The antibody Fv followed here covers a patch on the Toprim domain of AF_0905, a UPF0292 protein from Archaeoglobus fulgidus. At the center of the patch, a short loop runs into a helix that begins with a tyrosine. Neighboring helices surround it with hydrophobic and charged side chains.

Target: GWVVVVEGKKDVRSLRAIGVSGEIVVFTGYASTADTLKDRKVIILTDSDAKGMEIEKGLVEALKTYGKIPDVEIKRKI

Starting Fv: VH: EVQLVESGGGLVQPGGSLRLSCAASGFTIKRAAMHWVRQAPGKGLEWVASIESIADFTSYADSVKGRFTISADTSKNTAYLQMNSLRAEDTAVYYCAREKDYRFDYWGQGTLVTVSS VL: DIQMTQSPSSLSASVGDRVTITCRASQSDNDFLAWYQQKPGKAPKLLIYSVSTLQSGVPSRFSGSRSGTDFTLTISSLQPEDFATYYCQQYDFSRWTFGQGTKVEIK

Here is the predicted structure of the unmutated complex.
Amino acid sequence: GWVVVVEGKKDVRSLRAIGVSGEIVVFTGYASTADTLKDRKVIILTDSDAKGMEIEKGLVEALKTYGKIPDVEIKRKI
Amino acid sequence: EVQLVESGGGLVQPGGSLRLSCAASGFTIKRAAMHWVRQAPGKGLEWVASIESIADFTSYADSVKGRFTISADTSKNTAYLQMNSLRAEDTAVYYCAREKDYRFDYWGQGTLVTVSS
Amino acid sequence: DIQMTQSPSSLSASVGDRVTITCRASQSDNDFLAWYQQKPGKAPKLLIYSVSTLQSGVPSRFSGSRSGTDFTLTISSLQPEDFATYYCQQYDFSRWTFGQGTKVEIK
């Protein structure tokens, strides 16, 4: 199944509160997070501010090196 | 066996430049997070810069932004710190460190940079 | 940016003493906190990460804990090899911040 990547522990609690039951991973760095997720289907739900968009961009690039394309469009819709 | 070896430290005048090298072995820096952390004589640790080549990402402490540039040559498995417009307060032992999940698990022995007239 | 305030800046203690070192962070919701030991002339050594998890090979006399924004390193019974300087370190979004350090000296 899909794994959701968020920026912090507050985001995990927020997603659980609205009923998200799947696996959620907190971003801890591009290399570390990408290595953890290299064999998974990934949805990136970082904040829409400059910080969150920077994380999204970098994590997309990191996962690309493993031949993976994460979903970044779900964030745009919510 | 993971090893990190810093080089390039020395004595330089204020306003000068210096390039530090960190040769890594036992892992591939292309897929690692590499950092410089410095320690002024008798003082604490200060994070300086990071590079994650896998994401073409760099980050800098405010105290060095605009003056220092971190880079990597993945074909030589070596990270660099280009230091320009050096100031007396940049005098420190500069450590190269590998980070895994936000923590620094391997460190080099450090290279001393002295900025003095 | 996260501000780390480490206290005390130094302390004197005897072998066998319980030693407590505190870091106060400006942000309370982040468990990305590590502790390092550094001896003179050497690079820092990772002791504890994720607030309370011991790095492999670290003696069980070391422990870490948290109360709100206060993070604590405890050495339950100080040994001769524990005289060193200790640093906390926190991570928040591509920033790594160290505390000012606590020097633990022999009394």

Every structure and binding outcome below is a computational prediction, not a measurement. Residues are numbered sequentially along each chain, and each candidate is built on the best design so far, called the working design.

## Candidate 1

The pair heavy-chain I54F/light-chain D31E enlarges two side chains. I54 rests against the target's Y30, A31, A62 and T65, while D31 forms a salt bridge with target K9.

The pair is predicted to impair binding severely. No reliable docked arrangement emerges. Phenylalanine may be too bulky here, but the two effects cannot be separated.

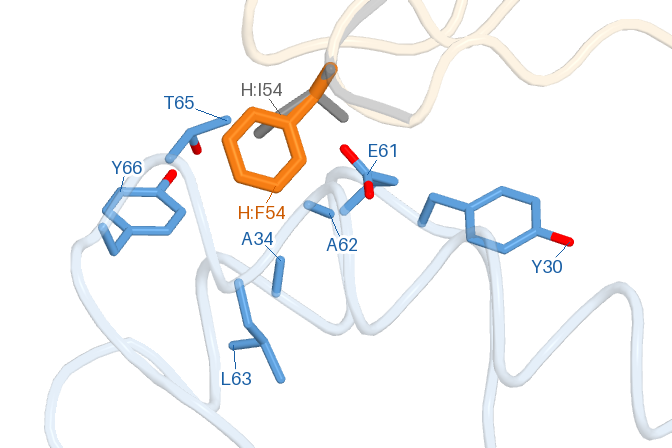
Heavy-chain I54F is overlaid on the earlier pose near target Y30, A62 and T65, with the old side chain gray, the new one orange and target residues blue. These views use one predicted model apiece and draw its polar contacts as dashes; the discussion ignores those that don't recur across predictions.

## Candidate 2

Heavy-chain R31N/M34I alters CDR-H1. R31 hydrogen-bonds to target T65 and Y66 and leans on the tyrosine, while M34 has no lasting target contact.

The predicted call: far worse. The Fv cannot be placed with confidence, leaving it unclear which replacement is responsible.

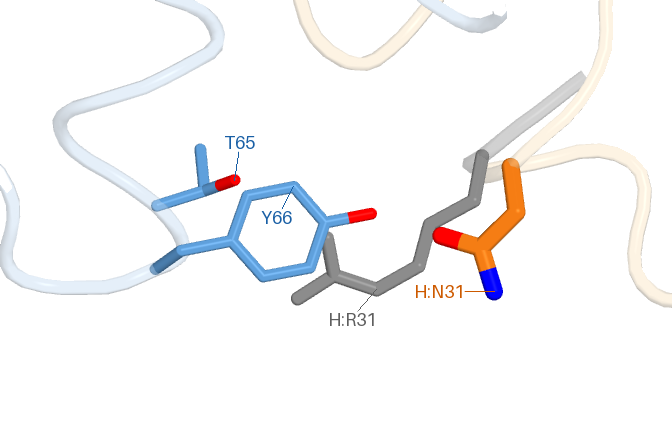
Heavy-chain R31N is overlaid on the earlier pose beside target T65 and Y66.

## Candidate 3

Heavy-chain E52D shortens a CDR-H2 glutamate that lies against target G29 and Y30 and hydrogen-bonds to the backbone of Y30 and A31.

Modeling suggests that E52D greatly loosens binding relative to the working design, and it yields no dependable pose. Backbone NH groups at the start of a helix are good partners for a carboxylate. Aspartate keeps the charge but may fall short of them.

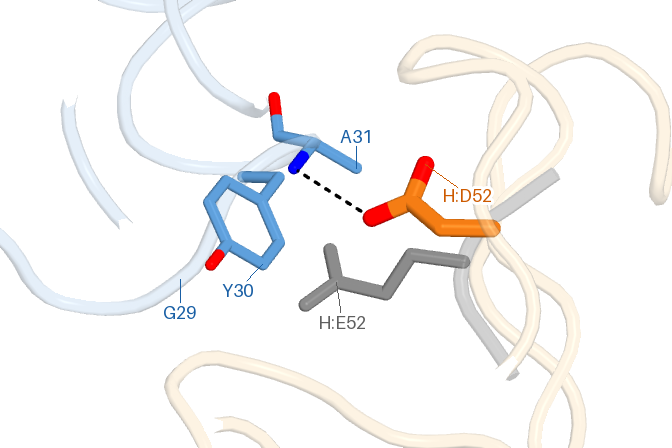
Heavy-chain E52D is shown with target G29, Y30 and A31.

## Candidate 4

Heavy-chain E52M swaps the same backbone-binding glutamate for an uncharged side chain of similar length.

Grafting it onto the working design is predicted to loosen its grip sharply. No convincing pose remains, which suggests that reach is of little use without the carboxylate.

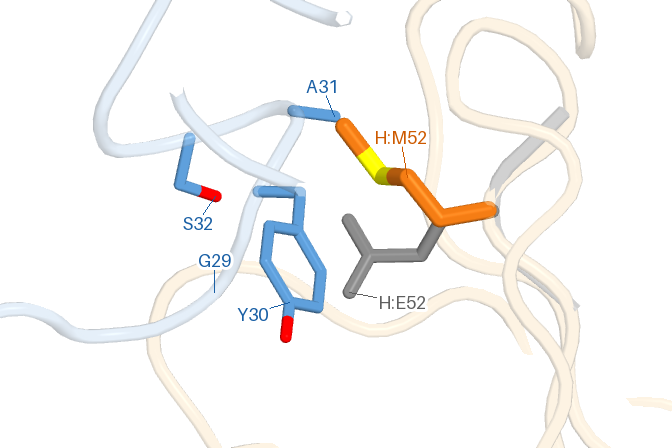
Heavy-chain E52M is overlaid on the earlier pose near target G29 through S32.

## Candidate 5

Heavy-chain Y102P puts proline in place of a CDR-H3 tyrosine that only grazes target T28.

Y102P is worth a look, because it improves predicted binding. The proline sits properly against T28. Its compact ring may fit the threonine better, and it may also stiffen the loop. Y102P joins the working design.

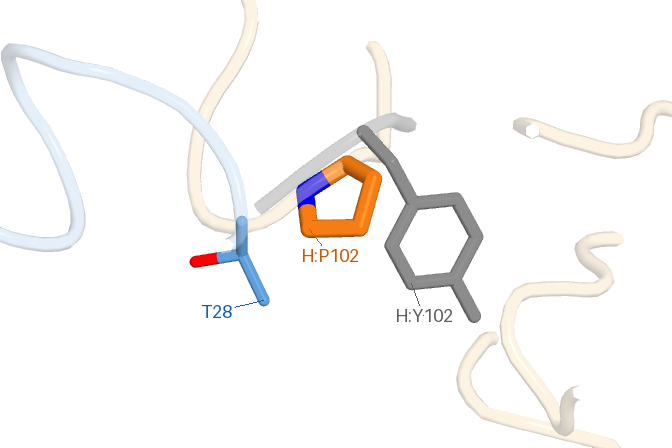
Heavy-chain Y102P is shown beside target T28.

## Candidate 6

Heavy-chain I54T places a smaller, polar residue where isoleucine now touches target Y30, A31, A62, T65 and Y66.

Of the two, the working design and the I54T variant, the better predicted binder is the working design, by far. The variant has no trustworthy pose. Threonine branches like isoleucine, but likely offers too little nonpolar surface for this largely hydrophobic patch.

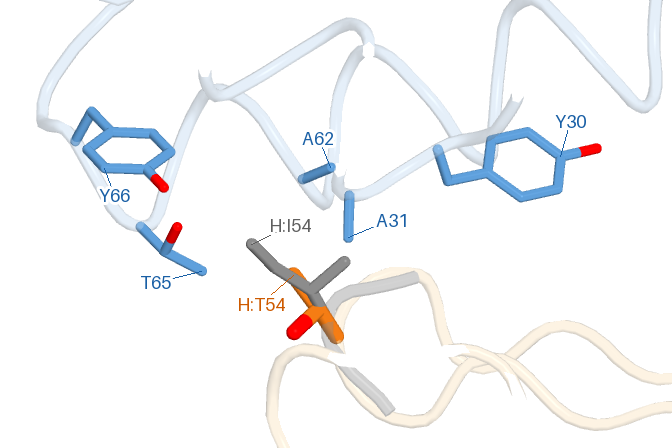
Heavy-chain I54T is shown among target Y30, A31, A62, T65 and Y66.

## Candidate 7

Heavy-chain D101G/light-chain S94P changes both CDR3 loops. D101 hydrogen-bonds to target T28 and, through its own backbone, to S32. S94 makes no consistent target contact.

The pair is predicted to improve binding greatly. G101 only brushes T28 and S32, and P94 stays off the target, but neighboring light-chain F93 gains contact with target Y30. Proline may hold F93 in position, or glycine may let CDR-H3 relax. Neither can take sole credit, and both are carried forward.

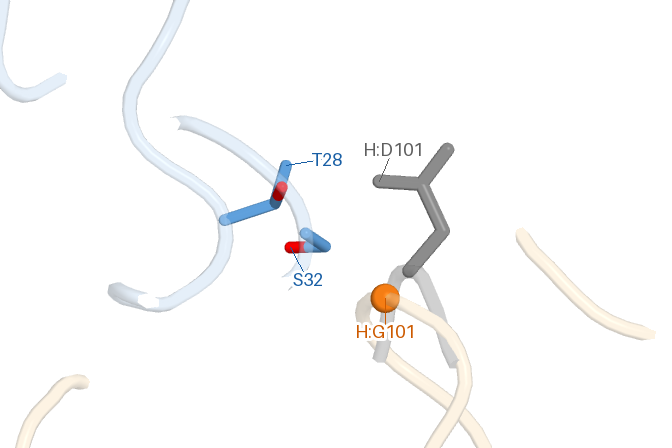
Heavy-chain D101G is shown with target T28 and S32.

## Candidate 8

Heavy-chain E99D shortens a CDR-H3 glutamate that skims target T28 and G29.

The computed call: better. D99 has no steady contact with the target, while heavy-chain E52 regains contact with target G29. Drawing back the acid may give E52 room to settle. E99D enters the working design.

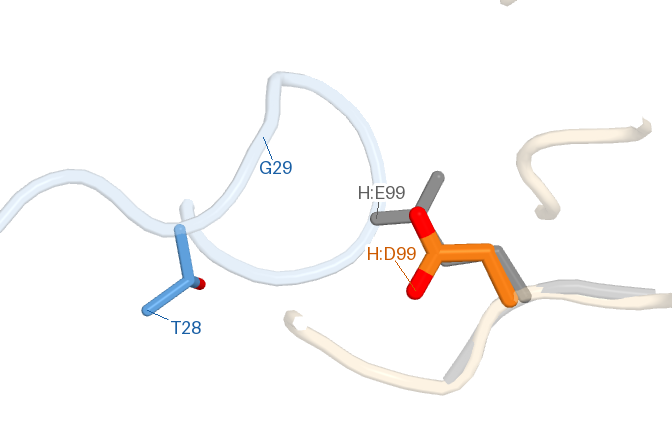
Heavy-chain E99D is shown near target T28 and G29.

## Candidate 9

Heavy-chain E52S/G101S introduces two serines. E52 holds the backbone of target Y30 and A31, and G101 lightly touches target T28 and S32.

Modeling suggests much looser binding than the working design has, with no clear pose. Losing the glutamate could be enough to explain this, so the effect of G101S stays unknown.

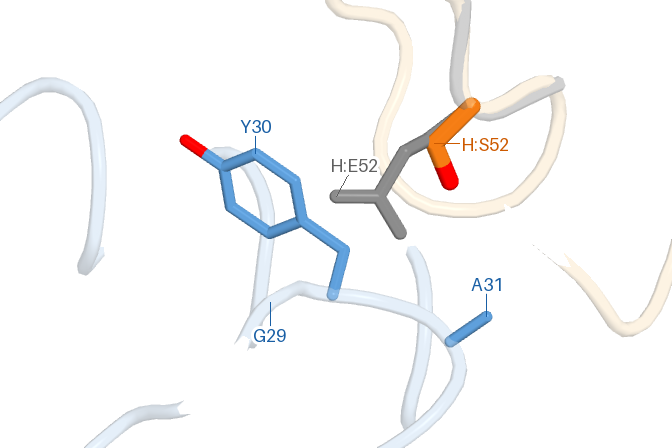
Heavy-chain E52S is overlaid on the earlier pose near target G29, Y30 and A31.

## Candidate 10

Heavy-chain E52N/A55W turns that glutamate into a shorter, neutral amide and enlarges an alanine nestled against target Y30 and G58.

Grafting both onto the working design is expected to weaken its grip drastically. The model finds no secure placement. Asparagine lacks glutamate's charge and reach, and tryptophan may crowd the target helix at G58. Either could be responsible.

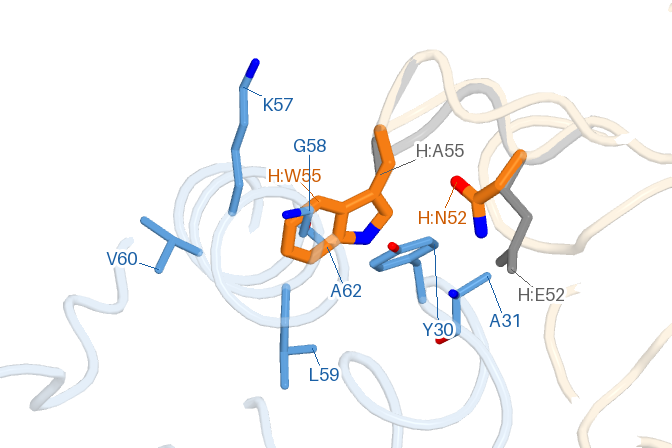
Heavy-chain E52N/A55W is overlaid on the earlier pose near target Y30, A31, G58 and A62.

## Candidate 11

Heavy-chain R31T removes the arginine that hydrogen-bonds to target T65 and Y66 and lies against the Y66 side chain.

R31T deserves a look, because predicted binding hardly moves. Threonine makes only glancing contact with target A31 and Y66, so the arginine's bonds appear dispensable. The working design keeps R31.

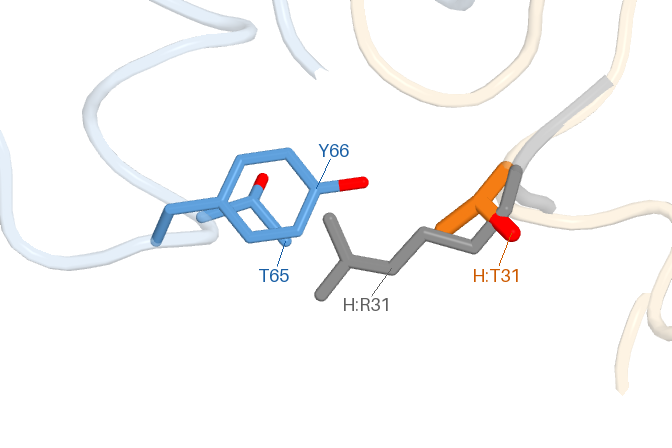
Heavy-chain R31T is shown beside target T65 and Y66.

## Candidate 12

Heavy-chain R31K/light-chain D29P changes the same arginine along with a CDR-L1 aspartate that touches target K10 and forms a salt bridge with R13.

Between this variant and the working design, the working design is by far the better predicted binder. K31 touches T65 and Y66 without hydrogen bonds, P29 loses hold of the target, and light-chain F93 stops packing against target K51. A new salt bridge from heavy-chain K100 to target D35 does not compensate. Since R31T is tolerated, D29P is the likelier cause, though it is not tested alone.

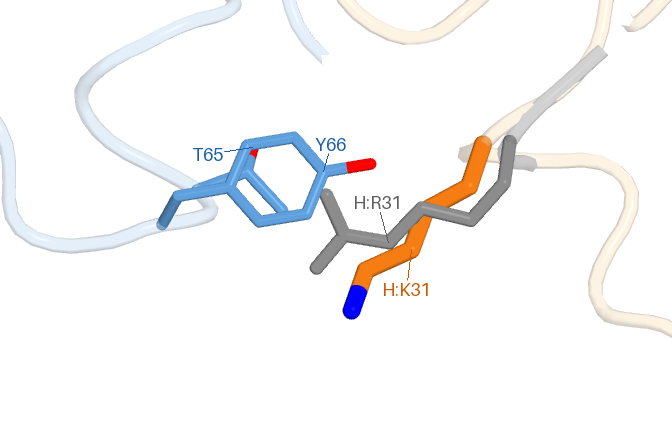
Heavy-chain R31K is shown beside target T65 and Y66.

## Candidate 13

Heavy-chain E52K reverses the charge that meets the backbone of target Y30 and A31.

E52K is expected to impair binding badly. No credible complex emerges, plausibly because lysine cannot accept hydrogen bonds from backbone NH groups.

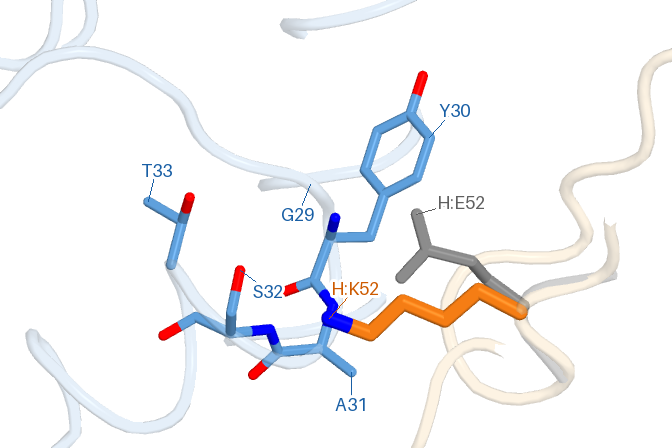
Heavy-chain E52K is overlaid on the earlier pose near target G29 through T33.

## Candidate 14

Light-chain F93S removes a CDR-L3 ring that now sits among target F27, Y30, K51, E54 and I55. The backbone of F93 also hydrogen-bonds to K51.

The predicted call: much worse. Serine keeps the backbone bond but none of the packing, which suggests that the ring supplies most of this position's value.

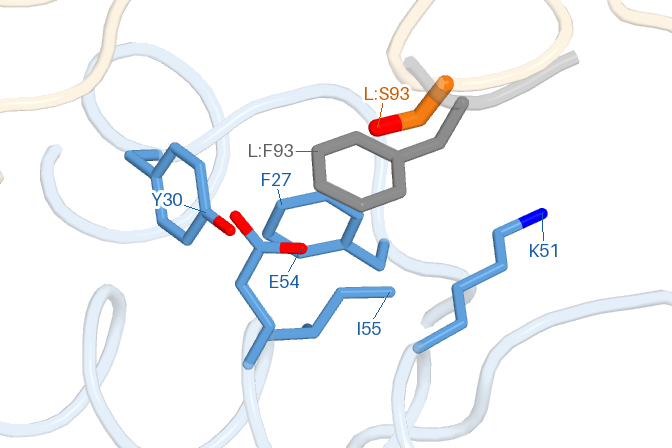
Light-chain F93S is shown among target F27, Y30, K51, E54 and I55.

## Candidate 15

Heavy-chain F57W/light-chain Y91L replaces two aromatics, with F57 resting on target Y30 and Y91 on target T28.

The modeled complex suggests that binding is about the same as the working design's. W57 still meets Y30, while L91 has no stable target contact. Light-chain F93 gains packing against target G29 but loses it against K51. Heavy-chain P102 leaves T28, and light-chain D92 loses its salt bridge to K51. These contacts do not readily explain the tie, and neither replacement is kept.

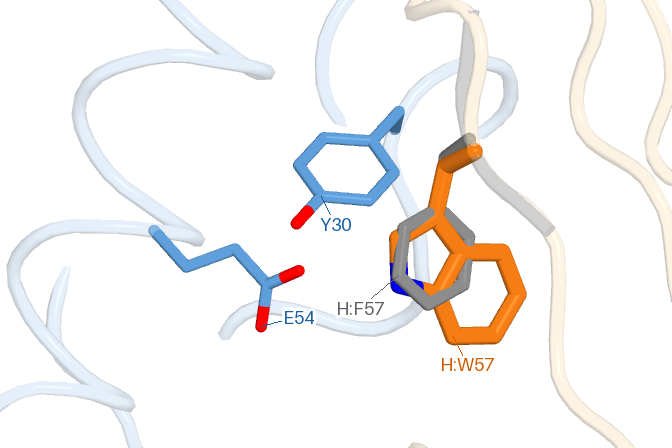
Heavy-chain F57W is shown with target Y30 and E54.

## Candidate 16

Light-chain F93R puts a positive charge where phenylalanine contacts target F27, Y30, K51, E54 and I55.

Grafting it onto the working design greatly loosens its predicted grip. Arginine touches F27 and I55, keeps the backbone bond to K51, and adds a salt bridge and hydrogen bond to target E7, but its charge lies close to that of K51. The pose shifts, breaking the hydrogen bond from heavy-chain R31 to target Y66 and the salt bridges from light-chain D29 and D92 to target R13 and K51. The new polar contacts seem a poor trade for a well-seated ring.

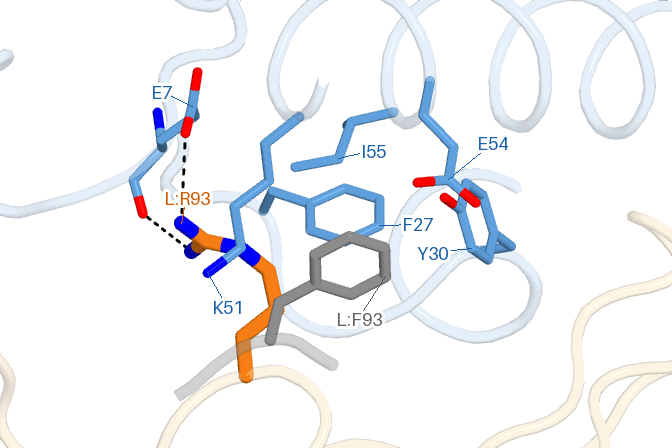
Light-chain F93R is shown among target E7, F27, Y30, K51 and I55.

## What the predictions favor

The best design overall is candidate 8, which carries heavy-chain E99D/D101G/Y102P and light-chain S94P. It is predicted to bind far better than the start, with a confidently modeled interface.

Final Fv: VH: EVQLVESGGGLVQPGGSLRLSCAASGFTIKRAAMHWVRQAPGKGLEWVASIESIADFTSYADSVKGRFTISADTSKNTAYLQMNSLRAEDTAVYYCARDKGPRFDYWGQGTLVTVSS VL: DIQMTQSPSSLSASVGDRVTITCRASQSDNDFLAWYQQKPGKAPKLLIYSVSTLQSGVPSRFSGSRSGTDFTLTISSLQPEDFATYYCQQYDFPRWTFGQGTKVEIK

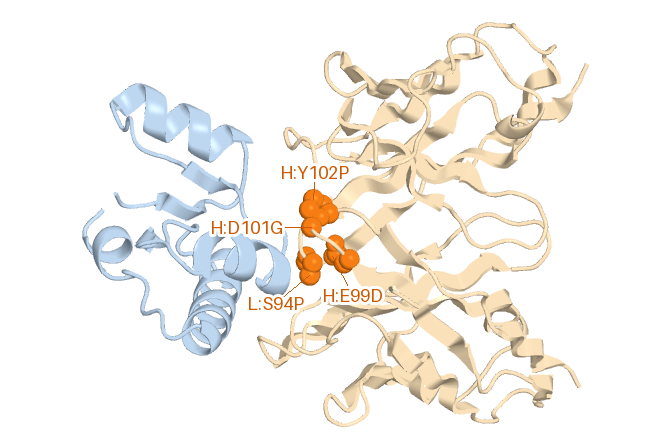
The final complex is shown with the target pale blue, the binder pale orange and side chains that differ from the start as orange spheres.

The predictions favor a binder that surrounds the target's T28 to A31 stretch. Heavy-chain 52 calls for glutamate to meet the target backbone, heavy-chain 54 for a hydrophobe like isoleucine, and light-chain 93 for phenylalanine against target F27, Y30 and I55. In CDR-H3, they favor aspartate at 99 and proline at 102, plus glycine at 101 when paired with light-chain P94.

At the edge, light-chain D29, D31 and D92 complement target R13, K9 and K51, though none is tested alone. Heavy-chain 31 tolerates threonine, and heavy-chain W57 is tolerated together with light-chain L91. The replacements to avoid are those that shorten, neutralize or reverse heavy-chain E52, make heavy-chain I54 small and polar, or exchange the ring of light-chain F93 for a small polar or positively charged side chain.